The target is ribosome-binding factor A from an unclassified Acidobacteriota bacterium. Its site combines an acidic helix, the following loop and a second helical stretch. The binder is an antibody Fv.

Target sequence: MRERGHRAERVAELIREELGELLQCEVKDPRVGFATVIAVHVSADMRTARVAVSILGDESQKKQSMEGLASARNYLRHELAQRLGLRHVPAMVFELDRTEESAQRIEELLRQSRNKP

Starting design: VH: DVQLQESGPSLVKPSQTLSLTCSVTGDLISLGSWSWIRKFPGNRLEYMGYVNYIGSTYYNPSLKSRISITRDTSKNQYYLDLNSVTTEDTATYYCANSGGNYWGQGTLVTVSA VL: DIVLTQSPATLSVTPGNSVSLSCRASQSIGKRLHWYQQKSHESPRLLIKAASYLVSGIPSRFSGSGSGTDFTLSINSVETEDFGMYFCQQRYQLPLTFGGGTKLEIK

A model of the two together, with the target as the first chain:
Amino acid sequence: MRERGHRAERVAELIREELGELLQCEVKDPRVGFATVIAVHVSADMRTARVAVSILGDESQKKQSMEGLASARNYLRHELAQRLGLRHVPAMVFELDRTEESAQRIEELLRQSRNKP
Amino acid sequence: DVQLQESGPSLVKPSQTLSLTCSVTGDLISLGSWSWIRKFPGNRLEYMGYVNYIGSTYYNPSLKSRISITRDTSKNQYYLDLNSVTTEDTATYYCANSGGNYWGQGTLVTVSA
Amino acid sequence: DIVLTQSPATLSVTPGNSVSLSCRASQSIGKRLHWYQQKSHESPRLLIKAASYLVSGIPSRFSGSGSGTDFTLSINSVETEDFGMYFCQQRYQLPLTFGGGTKLEIK
Repeated sequence: MRERGHRAERVAELIREELGELLQCEVKDPRVGFATVIAVHVSADMRTARVAVSILGDESQKKQSMEGLASARNYLRHELAQRLGLRHVPAMVFELDRTEESAQRIEELLRQSRNKP
Repeated sequence: DVQLQESGPSLVKPSQTLSLTCSVTGDLISLGSWSWIRKFPGNRLEYMGYVNYIGSTYYNPSLKSRISITRDTSKNQYYLDLNSVTTEDTATYYCANSGGNYWGQGTLVTVSA
Repeated sequence: DIVLTQSPATLSVTPGNSVSLSCRASQSIGKRLHWYQQKSHESPRLLIKAASYLVSGIPSRFSGSGSGTDFTLSINSVETEDFGMYFCQQRYQLPLTFGGGTKLEIK
């Protein structure tokens, strides 16, 4: 279990780096838009990778981008297998990360309160 | 075991179109992203562009829209067309998967009158 | 375009000694750098990806380090089969670009 946890963390790091490169340079699909990988967590059994993504745009664009990512999943899994030398790549589940939006809203509220007399 | 192999003419006259084929075995081109790279005399490498899993392309702006990359998934091949060549296009041309893991052996194309 | 500057242009070394090759980027590229080896009359071979990840099947005497703008490929105890050209490539933004190369030759 501990050895699998260490291996899962290493695989998660490699997946995050490769997905970042793929999304930045190779996935040229209008539906995907500007998606950034925030974090990757691989299950202890190495069967699932949860991929948190941040997407620039309104809610409609975010929905379209998530559908685009889902449609690209087989390609992304194929590329990860080749690039990482893995026979069995974890199945990817994409999740929308909203942390940046919450942080930006908090900073805006703090800025407004400092400007009040 | 993925293998890529370039084929096409070794001599092309100026102003003509340079056309190359990359044949891929051990993988389906419909599942990947596939690139062309060239190496000039003097060891300068240039990334030319790719065609990806949905057939979308990227072309290096340095090629000034002279480049076209296409594919035929039924033959498991992808292609390079470079229009209006000059002697400055003399180079060894490589096909490779876009990740850089697998390269063809390269083919020298000389552009000469 | 991101310019990669490799130094030295040529490195002469006696087999058994260790060497380091430099690649410097004109702007920060994080860790998105590949290192390739190309021997005479061969195609490029990927050695290192993401600045420091050794590709499966590449001997452990090869290693990579760096992030941002400064990157190093190190070869511990050079073997005769290691002589040839070495190229870095940035994978941060399109167009992907290569360094000018370092020739590793026998002293």

Every structure and binding effect here is computed, not measured. Numbering is sequential along each chain. Binder residues are marked heavy or light, and unmarked residues are the target's. The baseline is the best design so far.

## Design 1

Problem: With heavy Asp27Asn and Tyr53Arg, predicted binding matches the starting design's. True or false?

Solution: False; it is far worse, with no reliable pose. In the baseline, heavy Asp27 in CDR-H1 hydrogen-bonds to His78 and Gln82, while heavy Tyr53 in CDR-H2 rests against Val27, Ala72 and Tyr75. Arginine may suit that largely nonpolar patch poorly, but either substitution could be responsible.

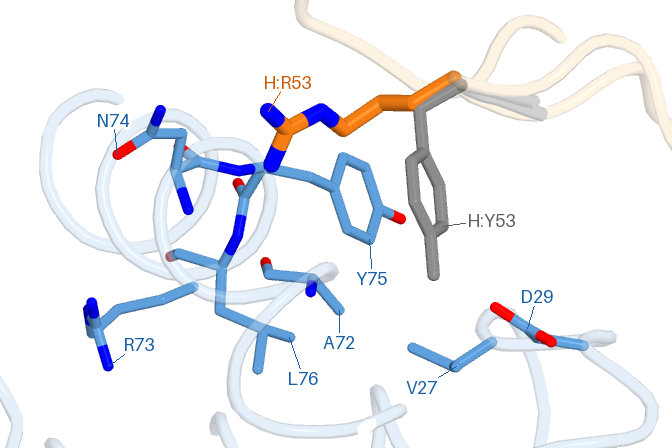
Heavy Tyr53Arg, overlaid on the baseline pose near Val27, Ala72 and Tyr75, with the old side chain gray, the new orange and target residues blue. Here and below, any dashes link polar atoms that lie close in one sampled model; only those that persist from model to model count as bonds in the text.

## Design 2

Problem: Would heavy Ser33Arg and Tyr53Gln with light Tyr53Trp mature affinity?

Solution: No, predicted affinity erodes sharply. No dependable pose emerges. Baseline heavy Ser33 sits against Tyr75, and light Tyr53 in CDR-L2 against Leu14. Enlarging both may crowd the interface while the heavy Tyr53 ring is lost.

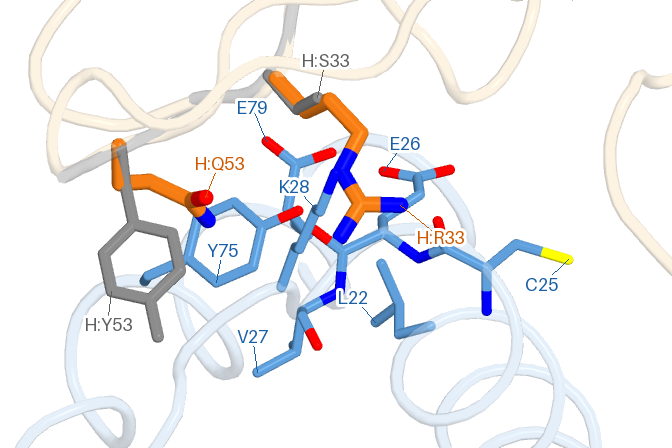
Heavy Tyr53Gln and Ser33Arg, overlaid on the baseline pose near Val27 and Tyr75.

## Design 3

Problem: Could you say whether light Leu94Trp favors binding?

Solution: It is predicted to be very unfavorable. Light Leu94 in CDR-L3 lies against Cys25, and tryptophan leaves the pose uncertain, perhaps because its double ring does not fit.

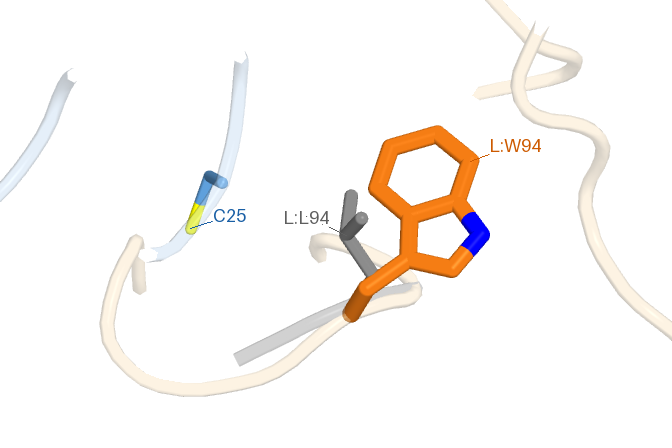
Light Leu94Trp, overlaid on the baseline pose beside Cys25.

## Design 4

Problem: What happens to binding with heavy Gly32Ile and light Leu94Val?

Solution: Predicted binding falls steeply, and no pose is trustworthy. Heavy Gly32 only grazes Tyr75, His78 and Glu79. Isoleucine could crowd them or strain CDR-H1, while the shorter valine may not reach Cys25.

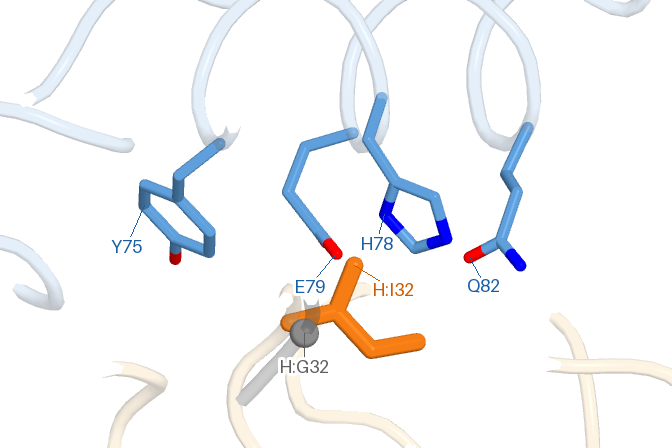
Heavy Gly32Ile, overlaid on the baseline pose near Tyr75, His78 and Glu79.

## Design 5

Problem: The light Arg91Leu variant and the baseline are expected to bind about equally. True or false?

Solution: False; the variant is predicted to bind far worse and lacks a reliable pose. Light Arg91 in CDR-L3 forms salt bridges with Glu21 and Glu26. Leucine cannot, and these bridges apparently outweigh any repulsion from nearby Arg83.

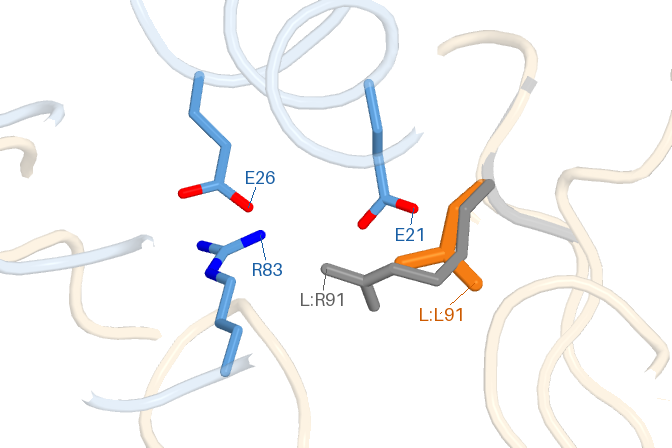
Light Arg91Leu, overlaid on the baseline pose near Glu21, Glu26 and Arg83.

## Design 6

Problem: Do light His34Asp and Ala50Arg count as affinity-maturing?

Solution: Yes, predicted affinity improves, and both carry forward. Light Ala50 has no lasting contact, whereas arginine forms salt bridges with Glu17 and Glu18. Light position 34 loses its faint touch on Glu21, and light Lys49 its hydrogen bond to the Arg83 backbone. Charge pairing plausibly helps, though neither substitution is tested alone here.

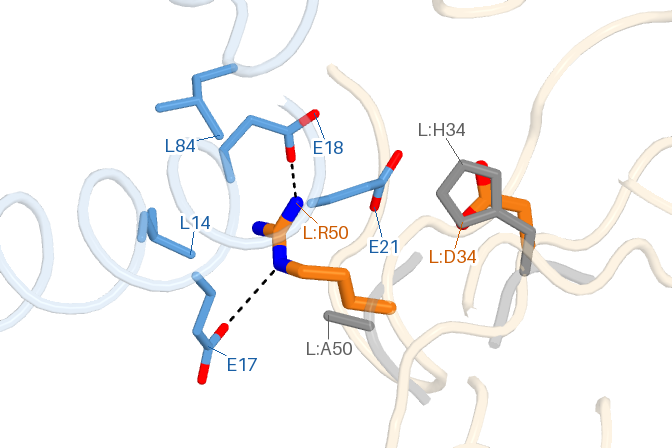
Light Ala50Arg and His34Asp near Glu17, Glu18 and Glu21.

## Design 7

Problem: Are heavy Gly32Leu and Ser33His favorable together?

Solution: No, the prediction is strongly unfavorable, with no credible pose. Both replace small CDR-H1 residues facing Tyr75, suggesting limited room against that helix.

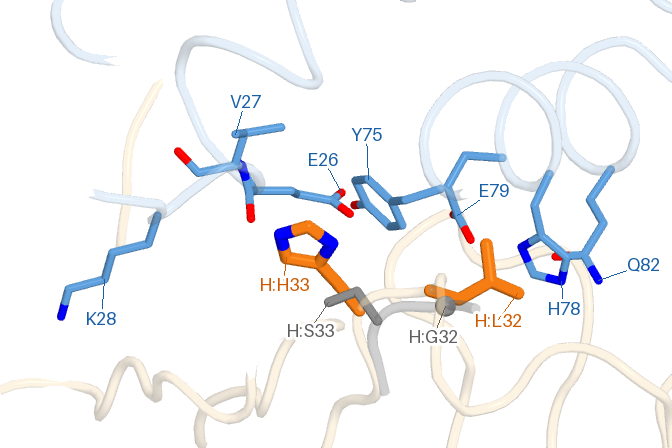
Heavy Ser33His and Gly32Leu, overlaid on the baseline pose near Tyr75, His78 and Glu79.

## Design 8

Problem: How does binding respond to heavy Ile54Leu with light Asp34His and Arg50Ala?

Solution: Predicted binding decreases. Heavy Leu54 meets Asp29 as isoleucine does, and light position 34 stays out of contact. Light Ala50 gives up the Glu17 and Glu18 salt bridges, and heavy Ser56 loses its hydrogen bond to the Lys28 backbone. These losses may outweigh light Lys49 regaining the Arg83 backbone.

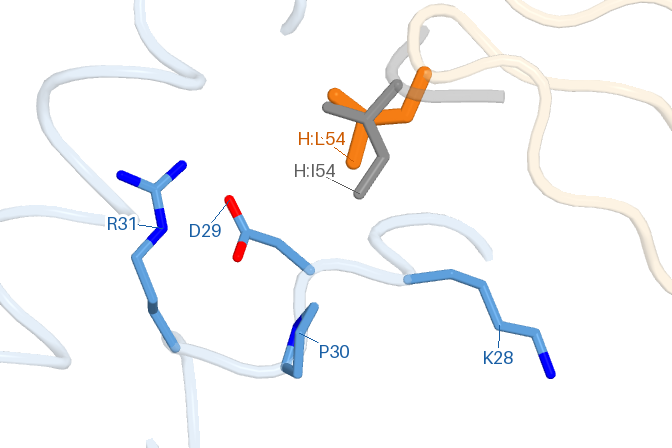
Heavy Ile54Leu near Lys28, Asp29 and Pro30.

## Design 9

Problem: Heavy Asn52Asp with light Arg91Ile and Leu94Phe leaves predicted binding level. True or false?

Solution: False; it is worse, and the pose changes. Heavy position 52 trades backbone hydrogen bonds with Glu26 and Lys28 for a salt bridge to Arg31, near the like-charged Asp29. Light Ile91 loses both glutamate bridges, and light Phe94 leaves Cys25. The new bridge apparently cannot compensate.

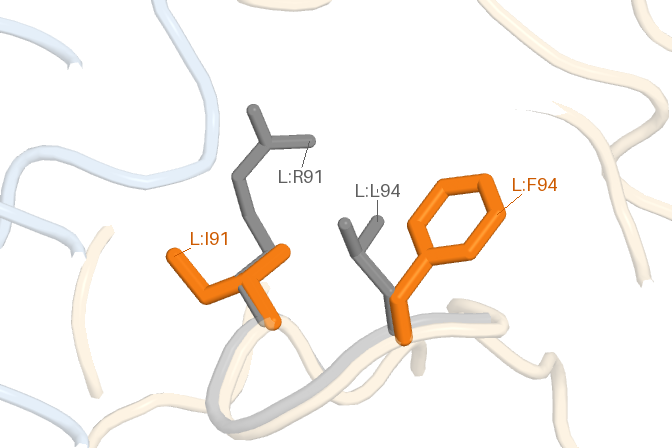
Light Arg91Ile and Leu94Phe, with the old binder overlaid on the new pose and no target residue close enough to draw.

## Design 10

Problem: Would light Arg32Tyr and Tyr53Asp mature affinity?

Solution: No, modelled affinity declines. In CDR-L1, light Tyr32 keeps the Glu21 contact but swaps a hydrogen bond to Gln24 for one to the Glu17 backbone. Light Asp53 abandons Leu14 and the Leu84 backbone and puts negative charge near Glu17, probably a poor match. Light Lys31 gains a bridge to Glu17, but light Lys49 loses its bridge to Glu18.

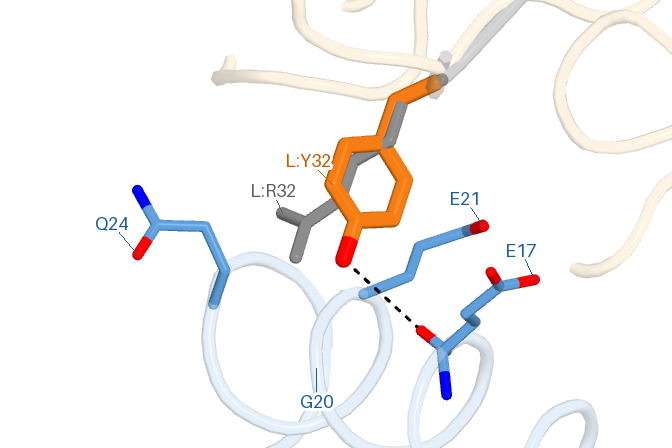
Light Arg32Tyr near Glu17, Glu21 and Gln24.

## Design 11

Problem: Is heavy Tyr53Phe a favorable substitution?

Solution: No, it is predicted to be unfavorable. The ring still meets Ala72 and Tyr75, but the packing and hydrogen bond that tyrosine makes with Asp29 in this baseline disappear. The hydroxyl therefore appears to matter.

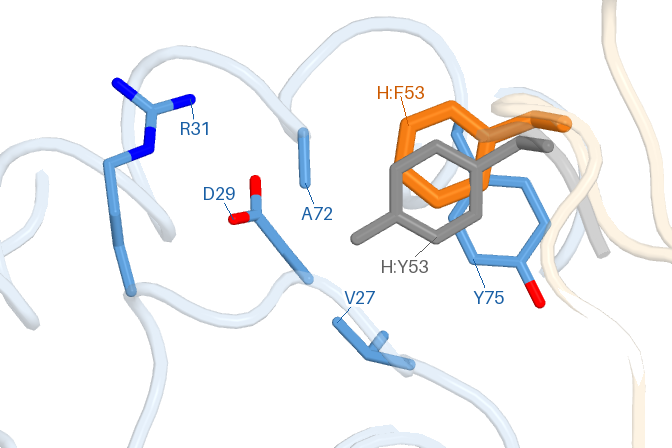
Heavy Tyr53Phe near Asp29, Ala72 and Tyr75.

## Design 12

Problem: What does light Lys49Arg do to binding?

Solution: Predicted binding increases, and this becomes the baseline. The framework lysine bridges only to Glu18. Arginine reaches Glu21 too and lies against Arg83 despite their like charges, while light Arg50 gains packing on Glu18. The broad guanidinium group seems well suited to clustered carboxylates.

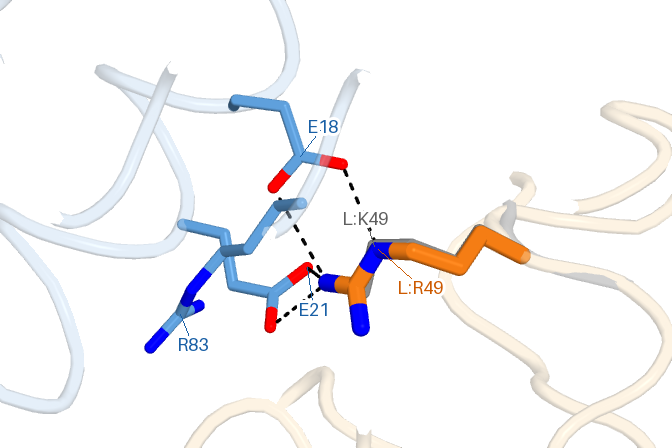
Light Lys49Arg near Glu18, Glu21 and Arg83.

## Design 13

Problem: Heavy Gly32Ala with light Arg32Leu is expected to bind like the baseline. True or false?

Solution: False; predicted binding is far worse. Heavy Ala32 grazes the same residues as glycine. Light Leu32 loses the Gln24 hydrogen bond and scarcely reaches Glu21. CDR-H2 also loses contacts with Glu26, Lys28 and Asp29, hinting at a wider disturbance that either substitution could cause.

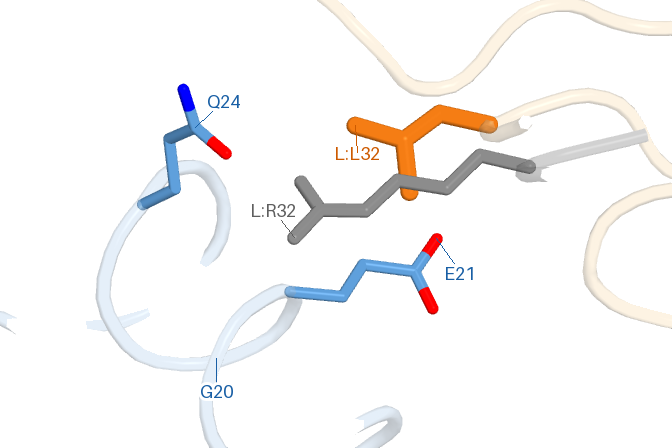
Light Arg32Leu near Gly20, Glu21 and Gln24.

## Design 14

Problem: Are heavy Tyr50Phe and Asn101Gln with light Asp34His affinity-maturing?

Solution: Yes, computed affinity rises, and all three carry forward. Heavy Phe50 in CDR-H2 gives up a hydrogen bond to the Cys25 backbone but lies against Cys25, Glu26 and Lys28. Heavy Gln101 in CDR-H3 exchanges a Gln82 backbone bond for packing on Arg83, and light His34 brushes Glu21. Lys28 loses hydrogen bonds from heavy Asn52 and Thr57 but gains contact with heavy Tyr58. Broader packing may explain the gain, though no substitution is isolated.

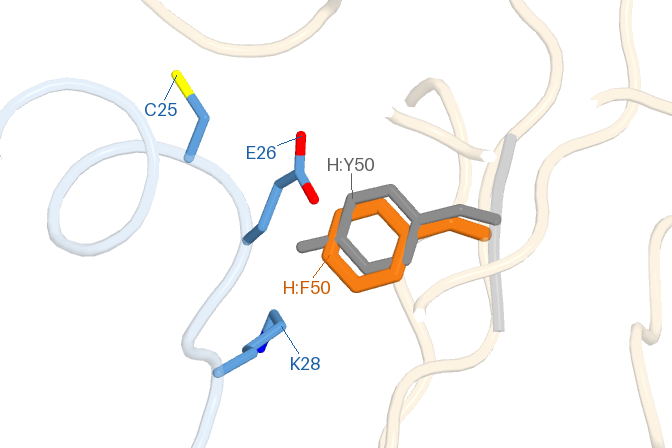
Heavy Tyr50Phe near Cys25, Glu26 and Lys28.

## Design 15

Problem: Do heavy Phe50Asp and Tyr53Ser with light Leu94Phe favor binding?

Solution: No, they are predicted to be highly unfavorable, leaving the pose unresolved. Two rings that cover the target's loop disappear, aspartate could repel Glu26, and phenylalanine may fit poorly beside Cys25.

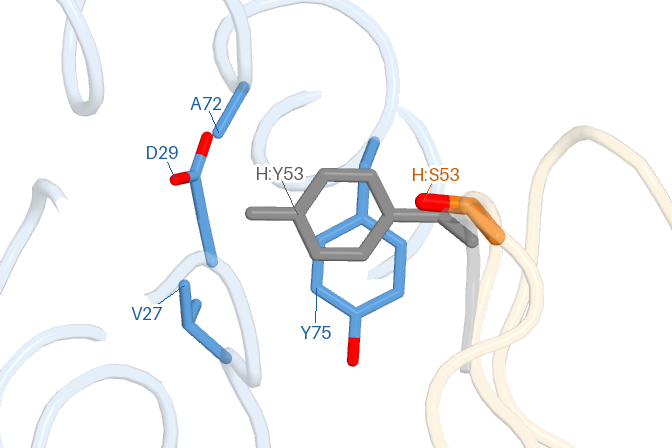
Heavy Tyr53Ser, overlaid on the baseline pose near Val27, Asp29 and Tyr75.

## Design 16

Problem: What follows from heavy Tyr53Phe with light Arg32Ser and Tyr53Leu?

Solution: Predicted binding decreases. Heavy Phe53 and light Leu53 keep their nonpolar contacts, but the three substitutions remove hydrogen bonds to Asp29, Gln24 and the Leu84 backbone. Light Arg50 also shifts its bridge from Glu18 to Glu21. A new bond from light Arg49 to the Arg83 backbone seems insufficient to compensate.

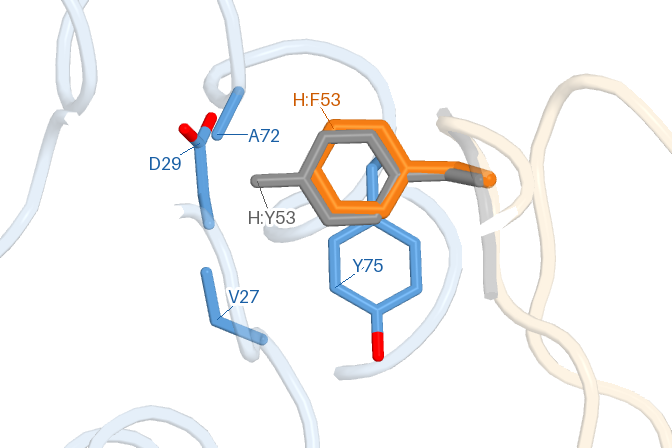
Heavy Tyr53Phe near Val27, Asp29, Ala72 and Tyr75.

## Design 17

Problem: The light Arg50Ala variant and the baseline are predicted to bind about equally. True or false?

Solution: True, and the baseline stays. Alanine loses the Glu17 and Glu18 salt bridges and only skims Glu18, so these contacts do not explain the result. Light Arg49, absent in designs 6 and 8, may make the neighboring charge dispensable.

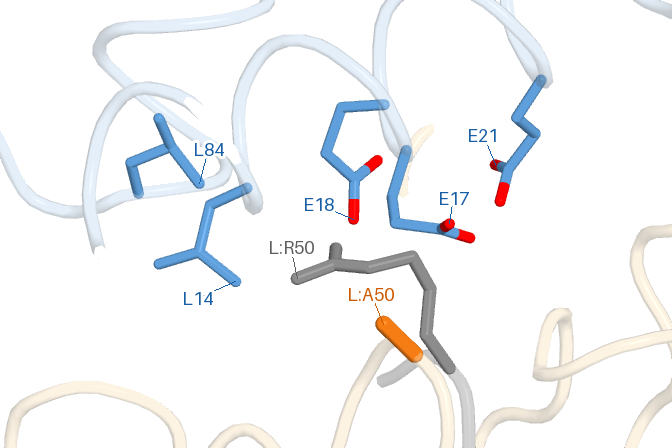
Light Arg50Ala near Glu17, Glu18 and Glu21.

## What the target wants

Design 14 is the best overall, with a confidently modelled interface and predicted binding far better than the start. It carries heavy Tyr50Phe and Asn101Gln and light Lys49Arg and Ala50Arg.

Final design: VH: DVQLQESGPSLVKPSQTLSLTCSVTGDLISLGSWSWIRKFPGNRLEYMGFVNYIGSTYYNPSLKSRISITRDTSKNQYYLDLNSVTTEDTATYYCANSGGQYWGQGTLVTVSA VL: DIVLTQSPATLSVTPGNSVSLSCRASQSIGKRLHWYQQKSHESPRLLIRRASYLVSGIPSRFSGSGSGTDFTLSINSVETEDFGMYFCQQRYQLPLTFGGGTKLEIK

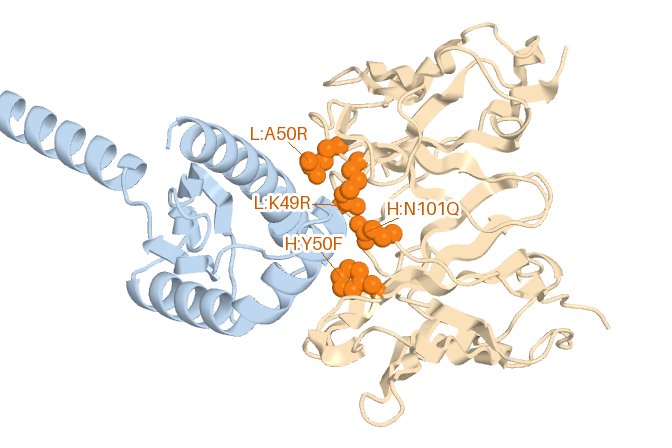
The final complex, with the target pale blue, the binder pale orange and side chains that differ from the start as orange spheres.

The predictions favor positive charge against the acidic helix: light Arg91 at Glu21 and Glu26, and light Arg49 at Glu18. Light Arg50 appears optional in that setting. They also favor heavy Tyr53, with its ring on Val27, Ala72 and Tyr75 and its hydroxyl at Asp29, and light Leu94 against Cys25.

Evidence from combined substitutions more tentatively supports heavy Phe50 on the loop, heavy Gln101 against Arg83, light Arg32 at Gln24 and light Tyr53 by Leu14. Heavy Asp27 holds His78 and Gln82 in the final model.

The predictions argue against losing the light Arg91 charge or the heavy Tyr53 hydroxyl, and against tryptophan at light position 94. Less certainly, they disfavor enlarging heavy Gly32 or Ser33 and placing aspartate directly against the target's acidic residues.